The target was a xylose isomerase-like TIM barrel domain-containing protein from Gammaproteobacteria.

Target sequence: MELKLFKTLWGNTLKFDQACLQAKEARFNGIEGPAPLTGDAQQAWRTQLTEKGLDYIAEIVTGGDYVPQRDWTPKQHLDDFKRRLEASLTLSPVAATCLTGCDAWEESQSVDFYGEALGIAKEYGLPLSFETHRSRPFFNPWSTLRIVQQLPDLKLTADISHWCVVCERLMDSEMATLMQLVPRVAHVHARVGYDQGPQVPHPAAPEYEAALRSHQAFWQAIWQDHLNQGKAFTTMTPEFGPDGYCHLLPFTQAPVADIWQINQWMAQTERQHFTDFLNAQT

Starting minibinder sequence: SKFDRALKDLREVVFANLMDPDFDIDDLNEDLDEVGEKYGVNAKDLQQVAGEVLEVYDDASPEEQAELIVEAKEDLLDELVFYGLFDPDGPN

All structures and outcomes here were computed predictions, and none was measured.

Step 1 made the edit P21E in a binder loop, where the proline had no steady contact with the target. With P21E in place, the binder was predicted to perform about as well as the parent sequence. The glutamate found no partner either, which probably explained why the added charge mattered so little. The edit was not kept.

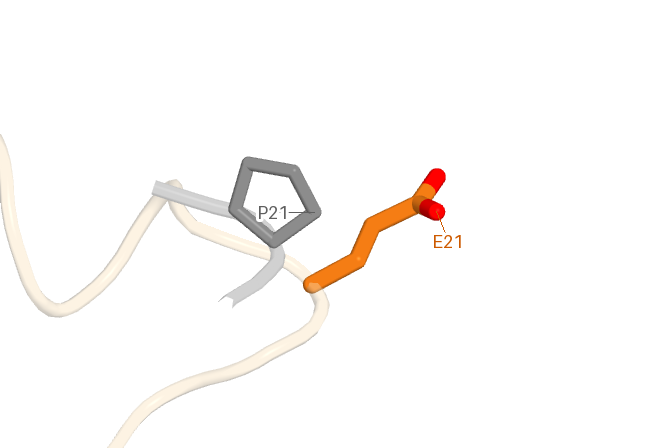
Binder edit P21E, with the old side chain in gray and the new one in orange; target residues, blue in the close-ups, are too distant to appear here. These views use one predicted model apiece and draw its polar contacts as dashes; the discussion ignores those that don't recur across predictions.

Step 2 combined L77N+E79P+Y83H in binder helix 4, where none of the original residues touched the target consistently. Provided all three were present, the binder's hold was predicted to tighten. The replacements made no steady contacts either, so the interface offered no explanation. Proline tends to disrupt helices and might have altered how this one sat, but no single edit could be credited. This variant became the parent sequence.

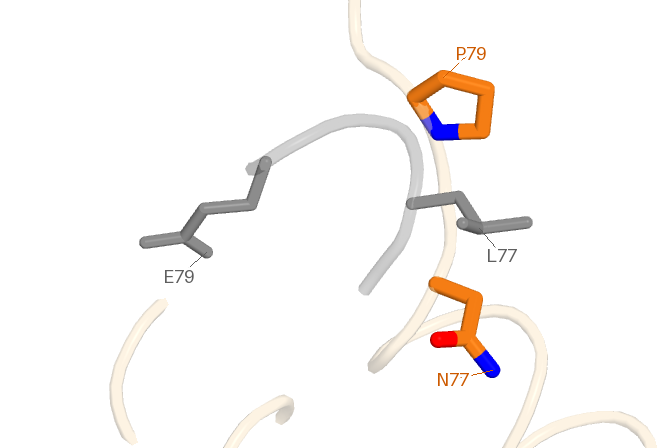
Binder edits L77N and E79P, with no target residue near enough to draw.

Step 3 tried F3L+K44I+E55A. Binder F3, in helix 1, had rested against target L37. In helix 3, K44 had lain against target D65, and E55 had hydrogen-bonded to the backbone of target F16. The prediction flagged a possible affinity loss, and the variant could not be placed reliably on the target. Alanine could not supply that hydrogen bond, isoleucine removed a positive charge beside an aspartate, and leucine offered less surface than phenylalanine. Any of these might have contributed, and all were dropped.

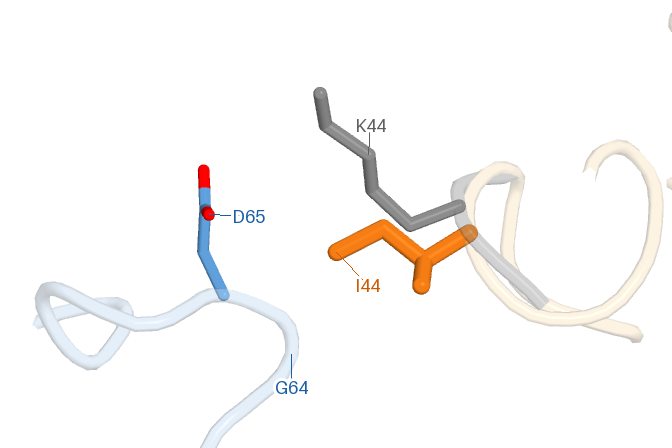
Binder edit K44I beside target G64 and D65.

Step 4 introduced P21E+N77L+F82E, revisiting the loop edit and restoring leucine in helix 4. None of the three outgoing residues had a steady target contact. The computed outcome was a more stable complex. The new residues also stayed off the target, but their surroundings changed: binder E52 and P79 now packed against target T38, and binder H83 hydrogen-bonded to the backbone of target L37. Binder D45 moved away from the like charge of target D80, while losing its contact with L37 and its salt bridge to R83. The benefit seemed indirect and could not be assigned to one edit, although P21E alone had done little earlier. All three were carried forward.

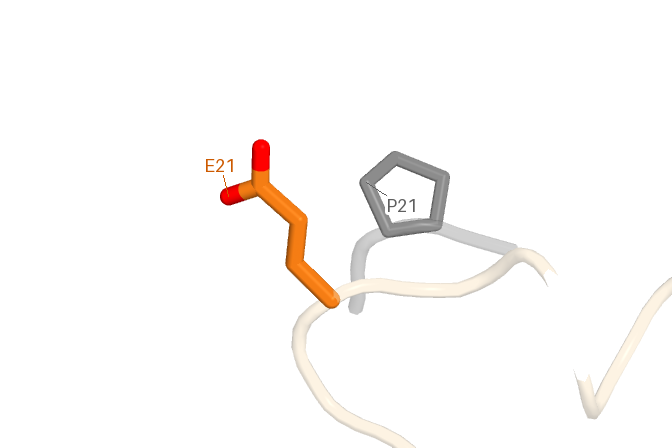
Binder edit P21E, with the earlier binder overlaid on the new pose and no target residue within drawing range.

Step 5 tested P79E, replacing the helix 4 proline that now sat against target T38. On this prediction, the edit would make binding much weaker. The glutamate still touched T38, but binder N42 lost target G64, binder L85 lost target L37, and binder G84 lost its backbone hydrogen bond to target R83. Binder D45 also returned close to target D80. In this pose, glutamate apparently fitted less well than the compact proline and disturbed the neighboring contacts. P79 was retained.

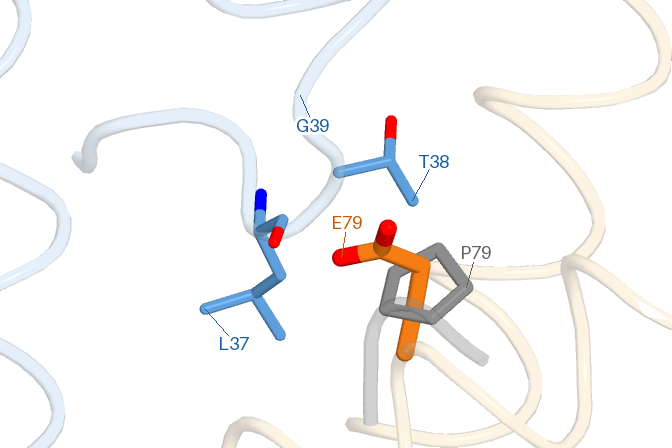
Binder edit P79E near target L37, T38 and G39.

Step 6 made Q48Y+E55D+D59E. Binder Q48, in helix 3, had hydrogen-bonded to the backbone of target A35 and leaned on L37. Binder E55 and the loop residue D59 had both touched target K15, D59 through a salt bridge. With these edits in place, the binder was predicted to fall far short of the parent sequence, and no dependable bound arrangement emerged. Tyrosine may have been too bulky for the glutamine's site, and the two acid swaps changed reach while preserving charge. Their effects could not be separated, and the set was discarded.

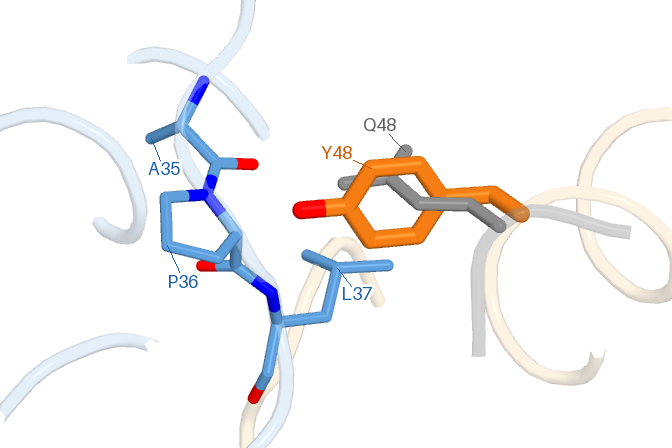
Binder edit Q48Y, overlaid on the earlier design's pose beside target A35, P36 and L37.

Step 7 changed only Q48K, at the binder glutamine that contacted target A35 and L37. With lysine there, the binder's hold was expected to loosen greatly, and the binding geometry was again uncertain. Lysine can donate hydrogen bonds, but it is longer and its charge is costly to bury. Together with the tyrosine variant, this suggested that the site favored a neutral amide of glutamine's size against the target backbone. Q48 stayed.

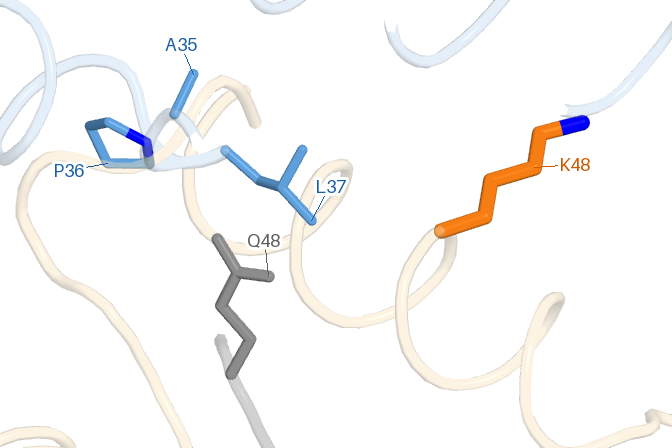
Binder edit Q48K, placed on the earlier design's pose with target A35, P36 and L37.

Step 8 tried P79L at the binder proline still resting on target T38. The prediction flagged a possible large loss of affinity and gave no trustworthy placement for the binder. Both a charged and a hydrophobic replacement had now fared poorly in this parent sequence, so this particular pose seemed to depend on proline's compact shape or backbone constraint. The edit was rejected.

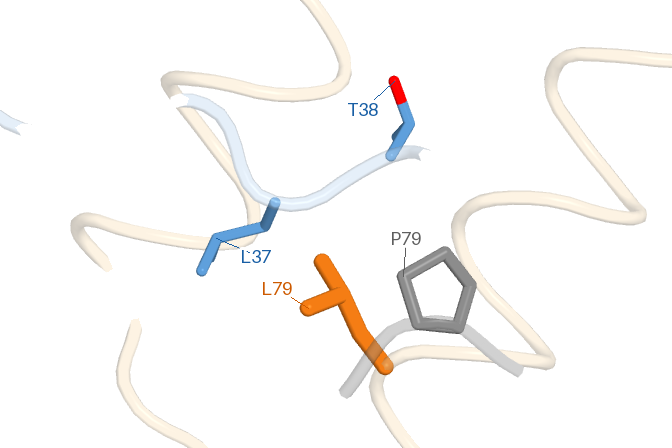
Binder edit P79L, superimposed on the earlier design's pose near target L37 and T38.

Step 9 made K73L in binder helix 4, where the lysine had no steady contact with the target. The computed outcome was a far more stable complex. The leucine did not touch the target either, but the binder shifted its pose. Binder D45 regained target L37 and the salt bridge to R83, and binder V56 settled against target D40. In exchange, the salt bridge from binder D59 to target K15 disappeared, as did the contacts of binder P79 with T38 and H83 with the L37 backbone. Leucine may have changed the packing among the binder's own helices and thereby how they met the target. K73L joined the parent sequence.

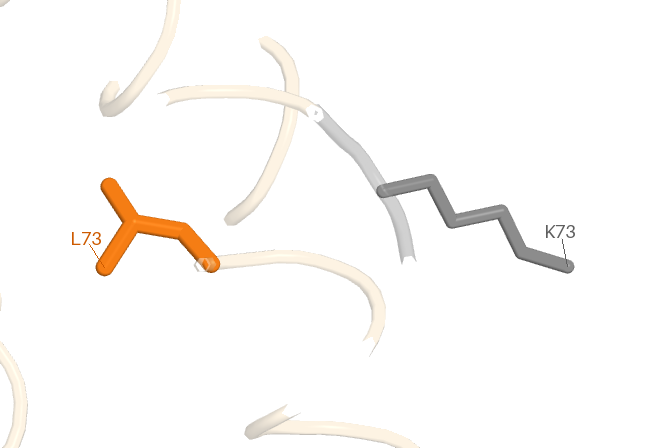
Binder edit K73L, with the earlier binder overlaid on the new pose and no target residue close enough to show.

Step 10 combined N42Y+D45L+L85Y. Binder N42, in a loop, had touched target G64 and hydrogen-bonded to its backbone. D45, in helix 3, had contacted target L37 and formed salt bridges with R83 and R84, while the loop residue L85 had lain across target W72, Q76 and D80. On this prediction, the edits would weaken binding greatly. Y42 preserved the G64 contacts and reached W72, and Y85 packed against Q76 and D79 while hydrogen-bonding to the backbone of Q76 and D80. L45, however, only grazed L37 and the two arginines, and binder E55 lost target K15. Removing the acid from the arginine pair was a plausible cause, though it was not tested alone. None of the edits was kept.

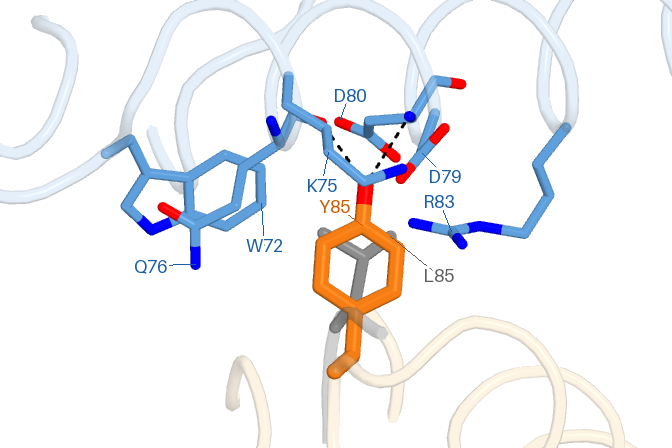
Binder edit L85Y among target W72, K75, Q76, D79, D80 and R83.

Step 11 introduced E52R+V56R+L85R. Binder E52, in helix 3, had fitted against target P36 and A41 and hydrogen-bonded to the backbone of L37 and T38, as well as to the T38 side chain. One turn along, V56 had touched target D40 and A41, and L85 still covered W72, Q76 and D80. With the three arginines in place, the binder was predicted to underperform the parent sequence by a wide margin, with no reliable docking arrangement. Arginine could not replace glutamate as a hydrogen-bond acceptor at position 52, and the added bulk may have outweighed any attraction to target D40 or D80. The parent sequence was left unchanged.

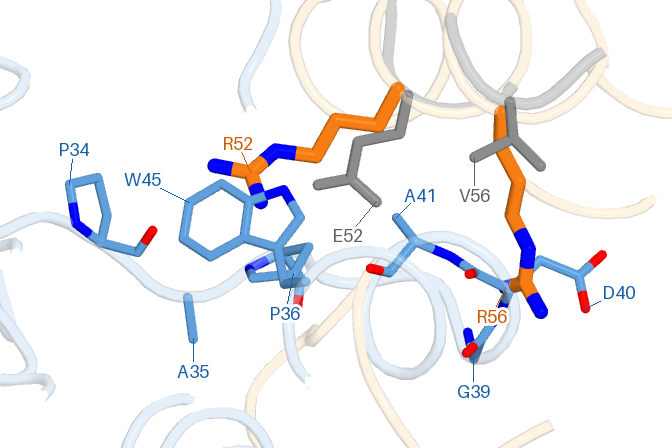
Binder edits E52R and V56R, overlaid on the earlier design's pose with target P34, A35, P36, G39, D40, A41 and W45.

Step 12 tested D26N in binder helix 2, at an aspartate with no steady target contact. With asparagine present, the binder's hold was predicted to stay about the same. The new residue also remained off the interface, so the lost charge probably had little to act on. The edit was not carried forward.

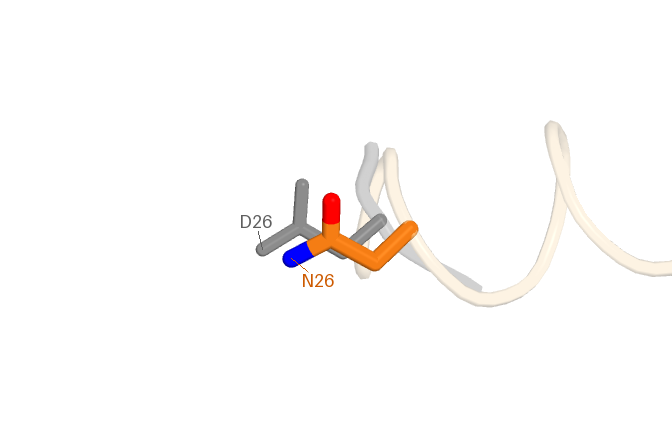
Binder edit D26N, with no target residue in drawing range.

Step 13 returned to P79E, now in a parent sequence whose proline no longer had a steady contact with the target. The prediction flagged a possible affinity gain. Binder E79 packed against target R83 and formed a salt bridge with it, and binder H83 gained a hydrogen bond to target E86. In step 5 the same glutamate had met T38, which offered no opposite charge. The shift that accompanied K73L had apparently freed position 79 and brought an arginine within its reach. This time the edit was kept.

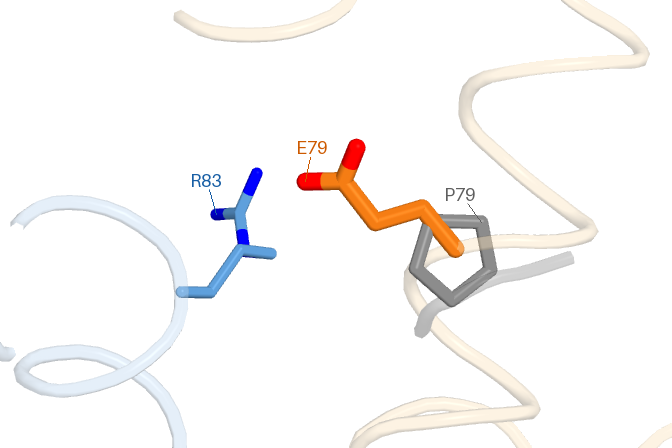
Binder edit P79E beside target R83.

Step 14 made D45E+E52D+E55G, all in binder helix 3. D45 had touched target L37 and paired with R83 and R84, close to the like-charged D80. E52 had packed against target P36, T38 and A41 while hydrogen-bonding to L37 and T38, and E55 had contacted target K15 and the F16 backbone. The computed outcome was a much less stable complex. E45 kept both salt bridges and stayed near D80, but lost L37. The shorter D52 kept its packing and backbone hydrogen bonds but lost the bond to the T38 side chain. G55 made no steady contact, and the bond from binder H83 to target E86 also disappeared. Acid length may have mattered, and glycine may have weakened the helix, but the edits were not separated. All were dropped.

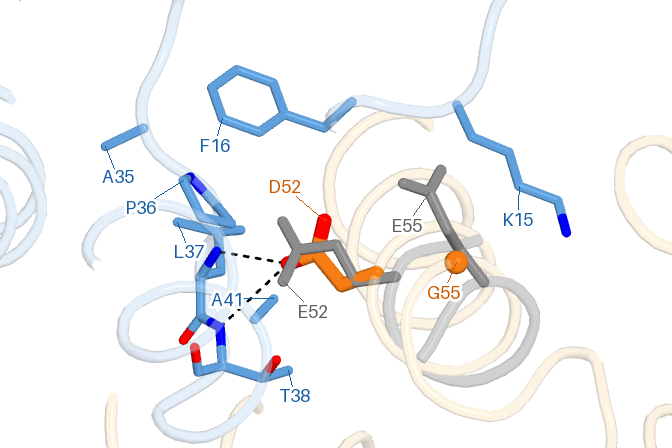
Binder edits E52D and E55G with target K15, F16, A35, P36, L37, T38 and A41.

The best design overall came from step 13. It had a confidently modelled interface and was predicted to bind far better than the starting binder. Positions 77 and 79 had returned to their original residues, leaving a net change of P21E+K73L+F82E+Y83H.

Final sequence: SKFDRALKDLREVVFANLMDEDFDIDDLNEDLDEVGEKYGVNAKDLQQVAGEVLEVYDDASPEEQAELIVEALEDLLDELVEHGLFDPDGPN

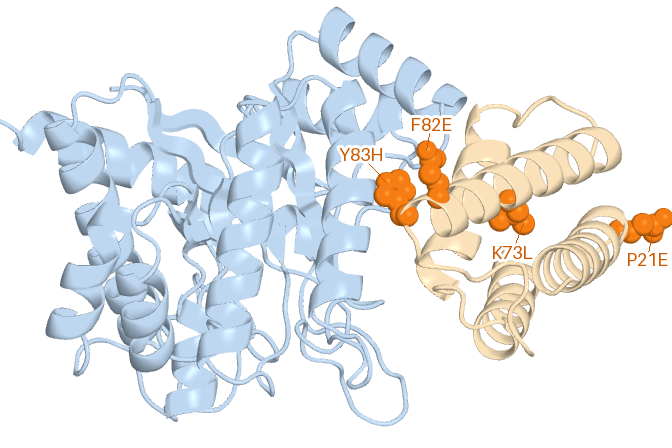
The whole final complex, with the target in pale blue, the binder in pale orange and the side chains that differ from the start as orange spheres.

For this target, the predictions favored a binder whose helix 3 lay along the target loop from A35 to T38. Binder Q48 supplied a neutral amide to the A35 backbone, E52 supplied a carboxylate long enough to bond with both the backbone and the T38 side chain, and the compact V49 and V56 covered L37, T38, D40 and A41. They also favored acids facing the target's basic residues: binder D45 at R83 and R84, E79 at R83, and E55 and D58 at K15. Around this core, binder N42 and K44 met target G64 and D65, Y57 hydrogen-bonded to D40, L80 and H83 flanked target R83, H83 reached E86, and L85 lay over Q76, D79 and D80.

The predictions argued against lysine at binder position 48. From combined edits only, they also argued against tyrosine at 48, arginines at 52, 56 and 85, and removing or resizing the acids at 45, 52 and 55. Away from the interface, they favored leucine at 73, and they favored glutamate at 79 once the pose allowed it to reach target R83.